# Editing an antibody against a Micromonosporaceae ABM domain protein

The target is an ABM domain-containing protein from Micromonosporaceae. Its binding site centers on a helical stretch that runs into a strand, with neighboring loops and another helix at the edges. The binder is an antibody Fv, with residues numbered sequentially along each chain. All structures and binding effects here are computed, and none is measured.

Target: MLTLINEFTVTGDVDEFLAVLEDFNKYMSTQPGSGGYRLLRSTRRPGVFVELADWESAEAHQAAVRSEGFLPLVARLRPLVEKSVPDLYETLRVEETVAG

Starting antibody: VH: QVQLQESGPGLVKPSETLSLTCTVSGGSISNGISFWGWIRQPPGKGLEWIGSIYYSGRTYYNPSLKSRVTISVDTSKNQFSLKMNSMTAADTAVYYCARRRLRPIDNSLLSFTLAFDYWGQGTLVTVSS VL: QSALTQPPSVSGAPGQRVAISCTGSSASIESDEGVHWYQQLPRTAPKLLIYGNSNRPSGVPDRFSGSQSGTSASLVITGLQPEDEADYFCQSYDKKLNAEVFGTGTKVTVL

Predicted structure:
């Protein structure tokens, strides 16, 4: 399981960004090897968001970004954000709290 | 090959409304990775972006012109249009329509920009009484 | 005041190198859409020459190159040819103006 991390700095309308990103996440969730995602907003920097999305493998992620629906979603998102350079990360450590 | 052609009146009276249409041929305006723009160039001067439209109807305007500009799209006719109110002599210019297309930067799969890759030939609009 | 400033003209003999600067700000030149360059031959529409600072579309000769450093971008023409005589415009998004902006333009003259 790999995690894609993507930081967005929104330069357009934030409500529009969130709506477009929701469509983006719904589409990517249908792709083979897609895991869950979390969308985070910076508490200190207005307009900054981070997405964490899980993928079974780099190959699954690559197939998703080459799929027919990917580029039109990028086109809708691009005017609303500064360029980002997402990357795939391996999880090295997880510490879970034991429920009582 | 995608081609763009401006059409509309070449002469507009002061205070009246300019109405131009761009016809897209050789490709569909309902293109999910393209935006359709208007740019103008006063004679002997530089270029000014007026605005752009995505085929869904979402518009992007130059804030300096936004109060008097409306851009619209008609996907059934493969056309998009410019309406500019309250024309003055300062608005005399060649008006271009152009396609602004999503393009990869470098060889990265996830770095993209938008650039005006196809332009119409332009149409001169003169504002004179 | 223009957001992107270019020299009004540059000139060179055939075969020489000319460079065209495009000076702006962190809001324009350092914007992440990058700087695009357009060639406008006399009495014609602009043509995309360089996009995203340094990328050439198919069909643009490799004697044209672009770069960006700080609040300035540059278009370089090597091996200058008579057909390169044209006006050249840089273009970027300016996040203070919230607009696509074009540079003031540079006329290249081939001597």
């Amino acid at each position: 399981m790999l995690t894609l991390i993507n930081e967005f700095t929104v330069t357009g309308d934030v409500d529009e960004f969130l709506a477009v990103l929701e469509d983006f996440n719904k589409y990517m969730s249908t792709q083979p090897g897609s895991g869950g995602y979390r969308l985070l907003r910076s508490t200190r920097r207005p307009g900054v968001f981070v997405e964490l999305a899980d993928w079974e493998s780099a190959e699954a992620h690559q197939a998703a970004v080459r799929s027919e629906g990917f580029l039109p979603l990028v086109a809708r998102l691009r005017p609303l954000v500064e360029k980002s350079v997402p990357d795939l990360y391996e999880t090295l450590r997880v510490e879970e709290t034991v429920a009582g | 090959q995608v081609q763009l052609q401006e059409s509309g009146p070449g002469l507009v009276k002061p205070s009246e409304t300019l109405s131009l249409t761009c016809t897209v041929s050789g490709g569909s305006i309902s293109n999910g990775i393209s935006f359709w723009g208007w740019i103008r160039q006063p004679p002997g001067k530089g270029l000014e972006w007026i605005g752009s439209i995505y085929y869904s109807g979402r518009t992007y305007y130059n804030p300096s012109l936004k109060s008097r500009v409306t851009i619209s799209v008609d996907t059934s006719k493969n056309q998009f249009s410019l309406k500019m109110n309250s024309m003055t002599a300062a608005d005399t210019a060649v008006y271009y329509c152009a396609r602004r297309r999503l393009r990869p930067i470098d060889n990265s799969l996830l770095s993209f920009t938008l650039a005006f890759d196809y332009w119409g030939q332009g149409t001169l609009v003169t504002v004179s009484s | 005041q223009s957001a992107l400033t270019q020299p009004p003209s540059v000139s060179g003999a055939p075969g020489q190198r000319v460079a065209i600067s495009c000076t702006g700000s962190s809001a324009s030149i350092e914007s992440d859409e990058g700087v695009h360059w357009y060639q406008q031959l006399p009495r014609t529409a602009p043509k995309l020459l360089i996009y995203g600072n340094s990328n050439r579309p198919s069909g643009v000769p490799d004697r044209f190159s672009g770069s960006q450093s700080g609040t300035s971008a540059s278009l370089v023409i090597t091996g200058l040819q008579p057909e390169d005589e044209a006006d050249y415009f840089c273009q970027s998004y300016d996040k203070k103006l919230n607009a696509e902006v074009f540079g003031t333009g540079t006329k290249v003259t081939v001597l």

Each round edits the incumbent, the best design so far, and only an improvement replaces it. Antibody residues are marked heavy or light, and all others belong to the target.

## The rim around Pro79 and Glu16

Round 1. Bearing light Tyr93Lys, the antibody is predicted to bind far more strongly. The CDR-L3 tyrosine has no steady target contact, whereas lysine hydrogen-bonds to the backbone of Pro79. Its long, flexible side chain plausibly reaches a carbonyl that the ring cannot. Light Glu33 also gains a salt bridge with Arg78. This design becomes the incumbent.

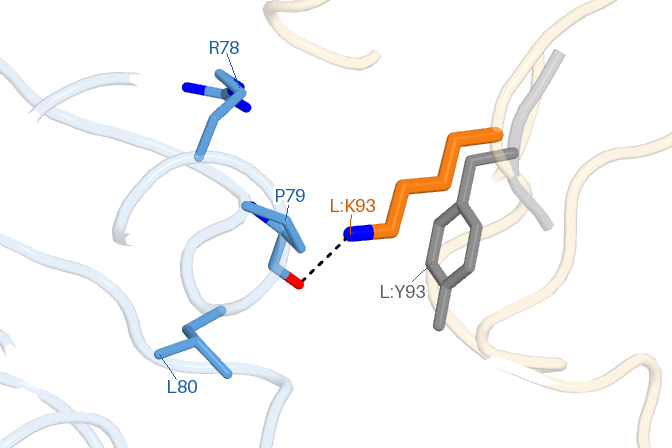
Light Tyr93Lys beside Arg78, Pro79 and Leu80, with the old side chain gray, the new one orange and target residues blue. These views use one predicted model apiece and draw its polar contacts as dashes; the text goes by what most predictions agree on, which may be fewer bonds.

Round 2. Once heavy Arg58Gly is introduced, the predicted interaction weakens. The CDR-H2 arginine packs against Glu16 and forms a salt bridge with it. Glycine does neither, which probably explains the loss.

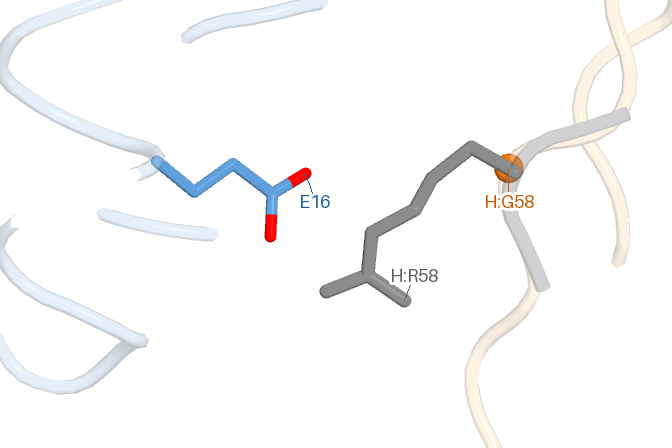
Heavy Arg58Gly near Glu16.

## The helix surface and its flanks

Round 3. With heavy Phe35Tyr in place, the antibody roughly matches the incumbent in predicted binding. Both rings pack on Ala75 and Pro79 from CDR-H1, and tyrosine adds a hydrogen bond to the Ala75 backbone. That bond may only repay the cost of taking the hydroxyl out of water. Phenylalanine stays.

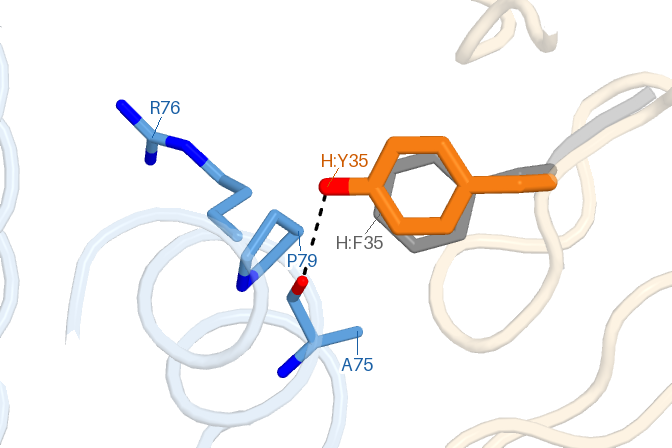
Heavy Phe35Tyr beside Ala75, Arg76 and Pro79.

Round 4. Bearing heavy Phe35Val, light Lys93Ile and light Lys95Tyr, the antibody is predicted to bind far less strongly. No reliable complex emerges, so the new contacts are unknown. The edits remove the ring on Ala75 and Pro79, the lysine bonded to Pro79, and light Lys95's salt bridge with Glu82. Their separate costs cannot be assigned.

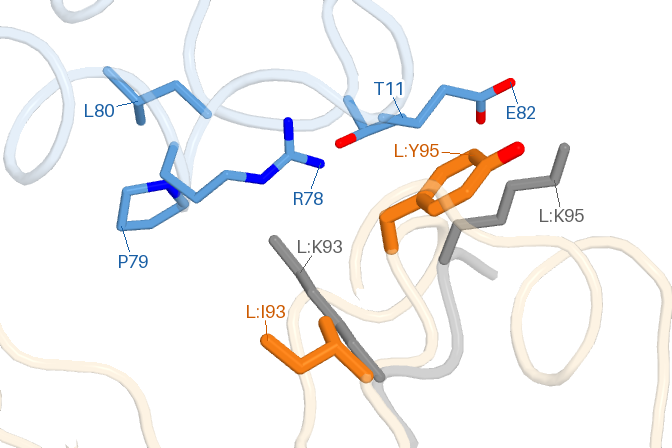
Light Lys95Tyr and Lys93Ile near Thr11, Arg78, Pro79 and Glu82, with the variant laid onto the earlier design's pose.

Round 5. Once heavy Tyr54Asn is introduced, the modelled interaction weakens sharply. The CDR-H2 tyrosine packs against Arg76, while the variant has no convincing placement on the target. A broad ring suits arginine's long side chain, and asparagine is probably too small to substitute.

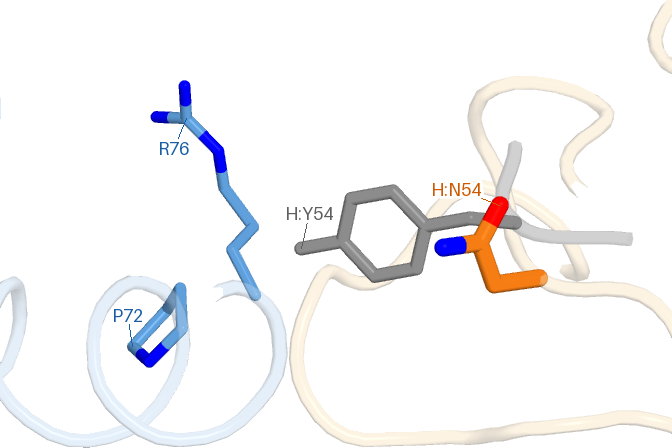
Heavy Tyr54Asn near Pro72 and Arg76.

Round 6. With heavy Phe35Tyr and heavy Arg100Leu in place, the antibody is predicted to outperform the incumbent. Tyrosine again keeps the ring packing and bonds to Ala75. Since it changes little alone, the gain seems to need heavy Leu100, although neither arginine nor leucine steadily touches the target from this CDR-H3 position. The effect may be indirect, through loop shape or reduced positive charge. Light Lys95 also gains a bond to the Val81 backbone, while coming close to the like-charged Arg78. Both edits carry forward.

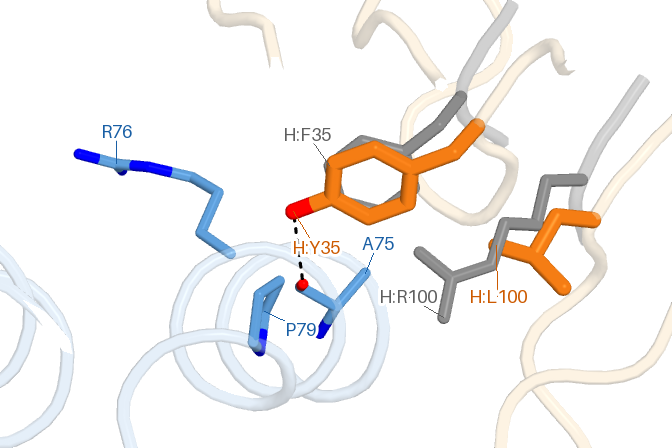
Heavy Phe35Tyr and Arg100Leu, with Ala75, Arg76 and Pro79.

## CDR-H3 and the neighboring loops

Round 7. Bearing heavy Ser108Thr, the antibody binds with essentially unchanged predicted strength. Neither residue has a steady target contact, so the extra methyl group appears to matter little. Light Asp32 picks up a bond to the Ser84 backbone without evident benefit. Serine stays.

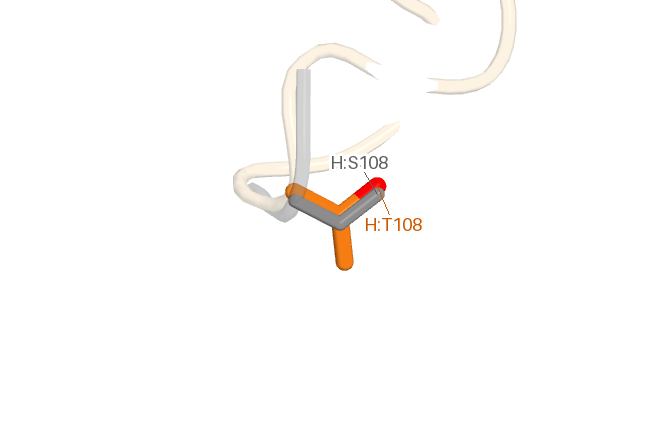
Heavy Ser108Thr, with no target residue close enough to draw.

Round 8. Once heavy Tyr60Ser and light Asn98Phe are introduced, the predicted interaction becomes much weaker. Serine gives up the CDR-H2 ring's packing on Pro79. In CDR-L3, phenylalanine replaces a glancing contact with Pro79 by packing on Thr11 and Gly12. Either the lost ring or the added bulk could be responsible.

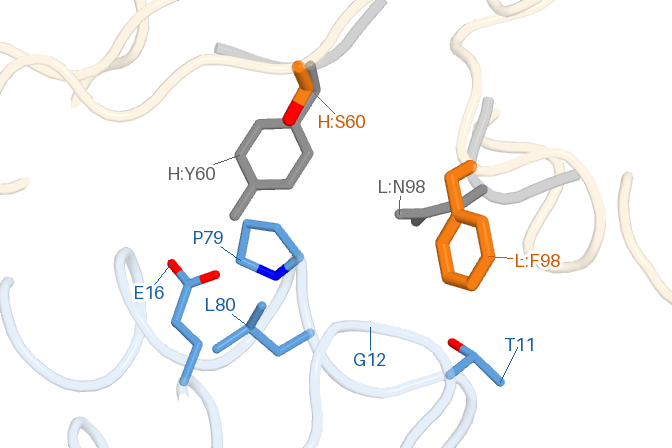
Light Asn98Phe and heavy Tyr60Ser, with Thr11, Gly12, Glu16, Pro79 and Leu80.

Round 9. With heavy Leu102Gly in place, predicted binding falls far below the incumbent's. Leucine packs on Leu71, Val74 and Ala75, a nonpolar patch on the helix, and glycine loses all of this. Heavy Phe112 shifts, gaining Ala75 but losing Phe70. The edit probably leaves a cavity and may also loosen CDR-H3.

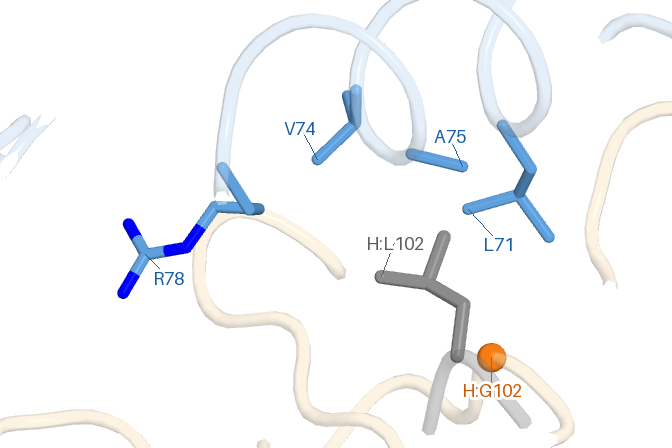
Heavy Leu102Gly beside Leu71, Val74, Ala75 and Arg78.

## Around Arg78 and the strand

Round 10. Bearing heavy Arg101Gly, light Asp32Gly and light Lys93Phe, the antibody is predicted to bind much less strongly, and its position on the target is uncertain. Heavy Arg101 has no steady contact, and light Lys93 only grazes Pro79 in this incumbent. Light Asp32, in CDR-L1, forms a salt bridge with Arg78 and hydrogen bonds with Glu82 and Lys83. Its removal is a plausible cause, though untested alone.

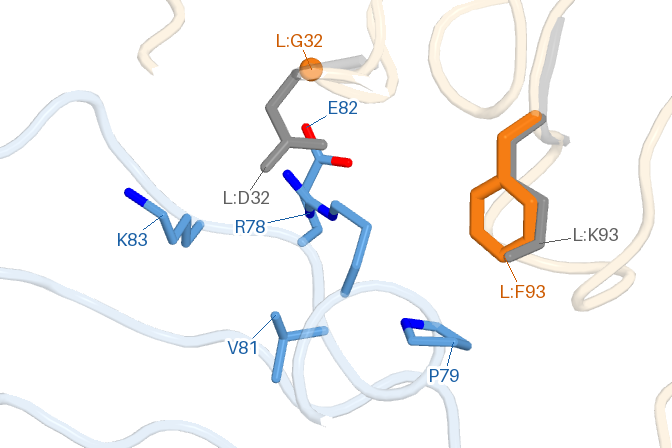
Light Asp32Gly and Lys93Phe near Arg78, Pro79, Glu82 and Lys83, with the variant laid onto the earlier design's pose.

Round 11. Once heavy Tyr35Asp, heavy Leu114Thr and light Ser31Arg are introduced, the computed interaction weakens greatly. Aspartate loses the ring's contacts with Ala75 and Pro79, and threonine merely brushes Arg78, where leucine packs. Arginine loses serine's faint contact with Glu82. Light Asp32's salt bridge with Arg78 also disappears. Shorter, more polar heavy-chain residues seem to cover this surface poorly, but the three effects are entangled.

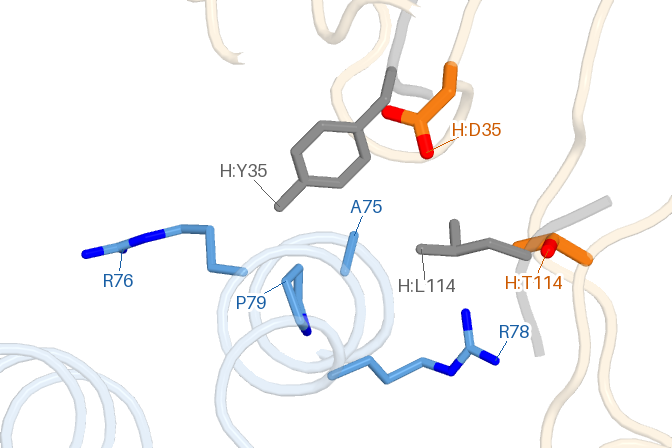
Heavy Tyr35Asp and Leu114Thr, with Ala75, Arg76, Arg78 and Pro79.

## The face bearing Leu71 and Ala75

Round 12. With heavy Ile33Asp, Leu102Ile and Ser111Asp in place, the antibody is predicted to underperform the incumbent by a wide margin. Aspartate only skims Leu71 and Pro72, where heavy Ile33 packs. Heavy Ile102 keeps Val74 and Ala75 but loses Leu71. Heavy Asp111 turns serine's slight touch on Val85 into packing and adds a salt bridge with Lys83. That new charge pair apparently cannot offset the thinner nonpolar contact.

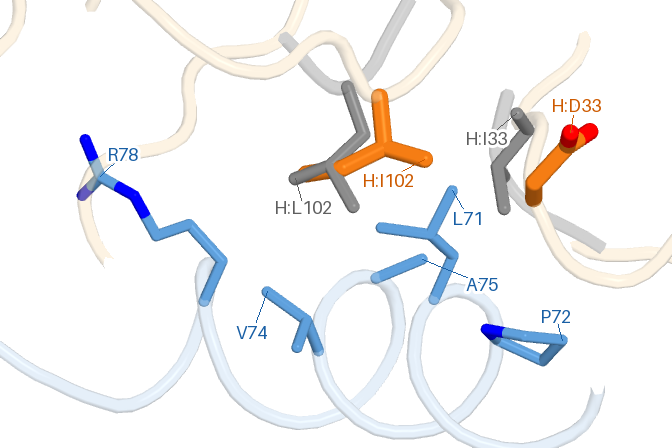
Heavy Leu102Ile and Ile33Asp, with Leu71, Pro72, Val74, Ala75 and Arg78.

Round 13. Bearing heavy Tyr35Asn, the antibody is expected to bind far less strongly, and no dependable complex forms in the model. Asparagine can donate hydrogen bonds but lacks the ring that lies against Ala75 and Pro79. Since phenylalanine serves about as well as tyrosine, the ring seems to matter more than the hydroxyl.

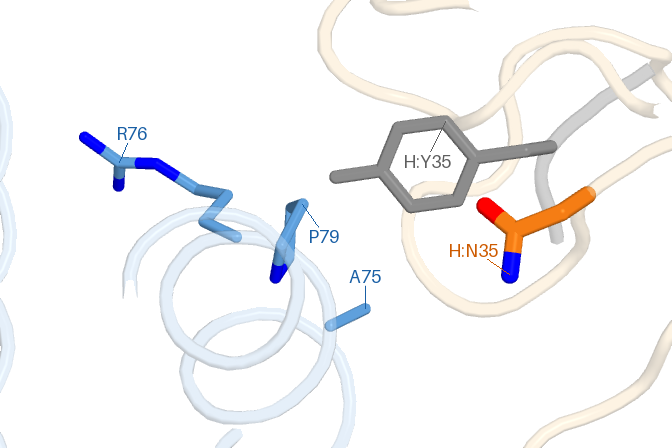
Heavy Tyr35Asn near Ala75, Arg76 and Pro79.

Round 14. Once heavy Gly32Glu and Leu102Gly are introduced, the predicted interaction weakens severely, leaving no trustworthy binding geometry. Heavy Gly32 lies just within reach of Pro72 and Ala75, where glutamate might be cramped. However, stripping the leucine from its nonpolar patch is already very costly in round 9, so glutamate's own effect is unknown.

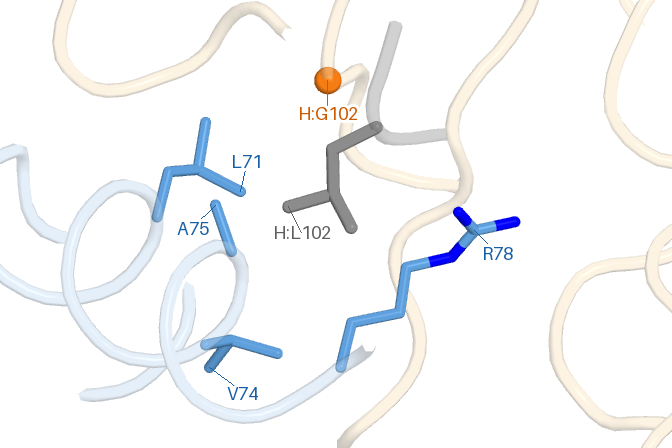
Heavy Leu102Gly near Leu71, Val74, Ala75 and Arg78.

## The junction of helix and strand

Round 15. With heavy Asn31Asp, heavy Asn107Leu and light Lys95Tyr in place, the antibody is predicted to outperform the incumbent. Neither heavy position has a steady target contact before or after. Light Tyr95 gives up lysine's salt bridge with Glu82 but also removes a positive charge beside Arg78. It packs on Val81 and Glu82 and hydrogen-bonds with Thr11, Arg78 and Val81. Light Asp32 loses its Arg78 salt bridge and gains backbone bonds along the strand.

The tyrosine is the likeliest contributor, though it is not isolated. It also appears in round 4, so its value may depend on the surrounding contacts. All three edits carry forward.

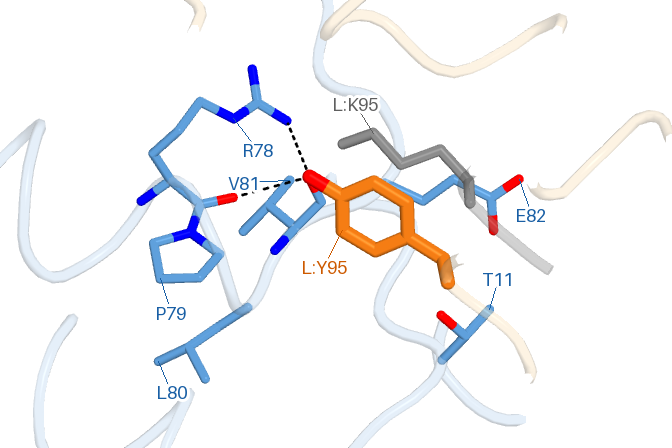
Light Lys95Tyr among Thr11, Arg78, Pro79, Leu80, Val81 and Glu82.

Round 16. Bearing heavy Tyr35Thr, light Ser26Met and light Tyr95His, the antibody is predicted to bind far less strongly. None of the new residues holds a steady target contact. Both tyrosines' packing and hydrogen bonds vanish, along with serine's marginal touch on Glu82. The antibody shifts, bringing heavy Leu107 onto Val65 and Arg66. Losing two anchoring tyrosines together is a likely explanation.

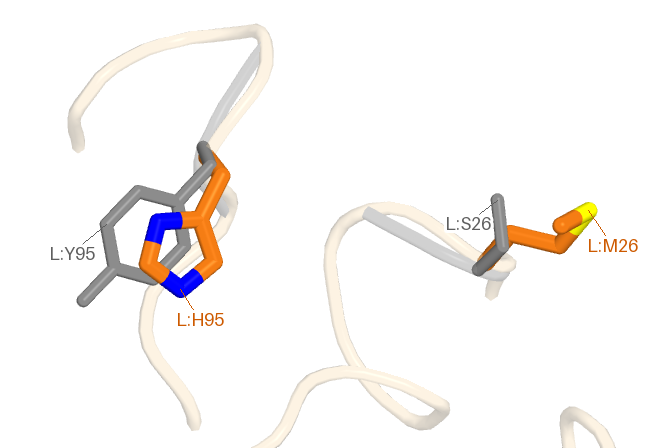
Light Tyr95His and Ser26Met, with the old binder laid onto the new pose and no target residue close enough to draw.

## What this target wants

The best design is the incumbent from round 15. It carries heavy Asn31Asp, Phe35Tyr, Arg100Leu and Asn107Leu, plus light Tyr93Lys and Lys95Tyr. Its interface is confidently modelled, and its predicted binding is far stronger than the starting antibody's.

Final antibody: VH: QVQLQESGPGLVKPSETLSLTCTVSGGSISDGISYWGWIRQPPGKGLEWIGSIYYSGRTYYNPSLKSRVTISVDTSKNQFSLKMNSMTAADTAVYYCARLRLRPIDLSLLSFTLAFDYWGQGTLVTVSS VL: QSALTQPPSVSGAPGQRVAISCTGSSASIESDEGVHWYQQLPRTAPKLLIYGNSNRPSGVPDRFSGSQSGTSASLVITGLQPEDEADYFCQSKDYKLNAEVFGTGTKVTVL

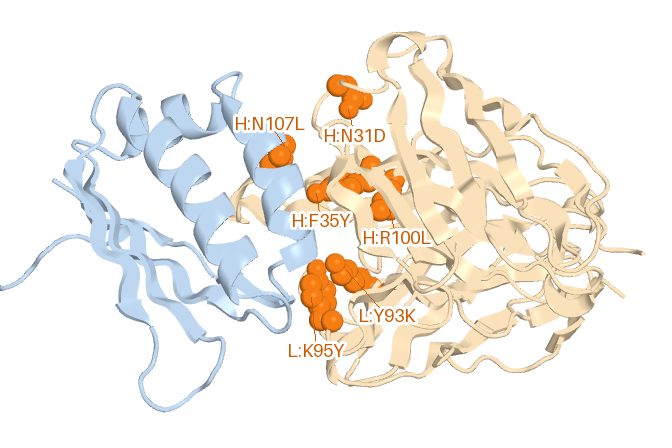
The whole final complex, with the target pale blue, the antibody pale orange and side chains that differ from the start as orange spheres.

The predictions favor nonpolar cover for the helix: leucine at heavy 102 against Leu71, Val74 and Ala75, and aromatic rings at heavy 35 over Ala75 and Pro79 and at heavy 54 against Arg76. Heavy Ile33, Tyr60, Phe112 and Leu114 extend this packing, though none is tested alone.

Around that core, they favor well-placed polar groups: arginine at heavy 58 opposite Glu16, and lysine at light 93 reaching the Pro79 backbone. With less certainty, they support light Asp32 along the strand and light Tyr95 between Thr11, Arg78 and Val81.

The predictions argue against shrinking the packing residues to glycine or short polar side chains, and against trading helix coverage for a peripheral salt bridge. An added hydrogen bond does not by itself ensure stronger predicted binding.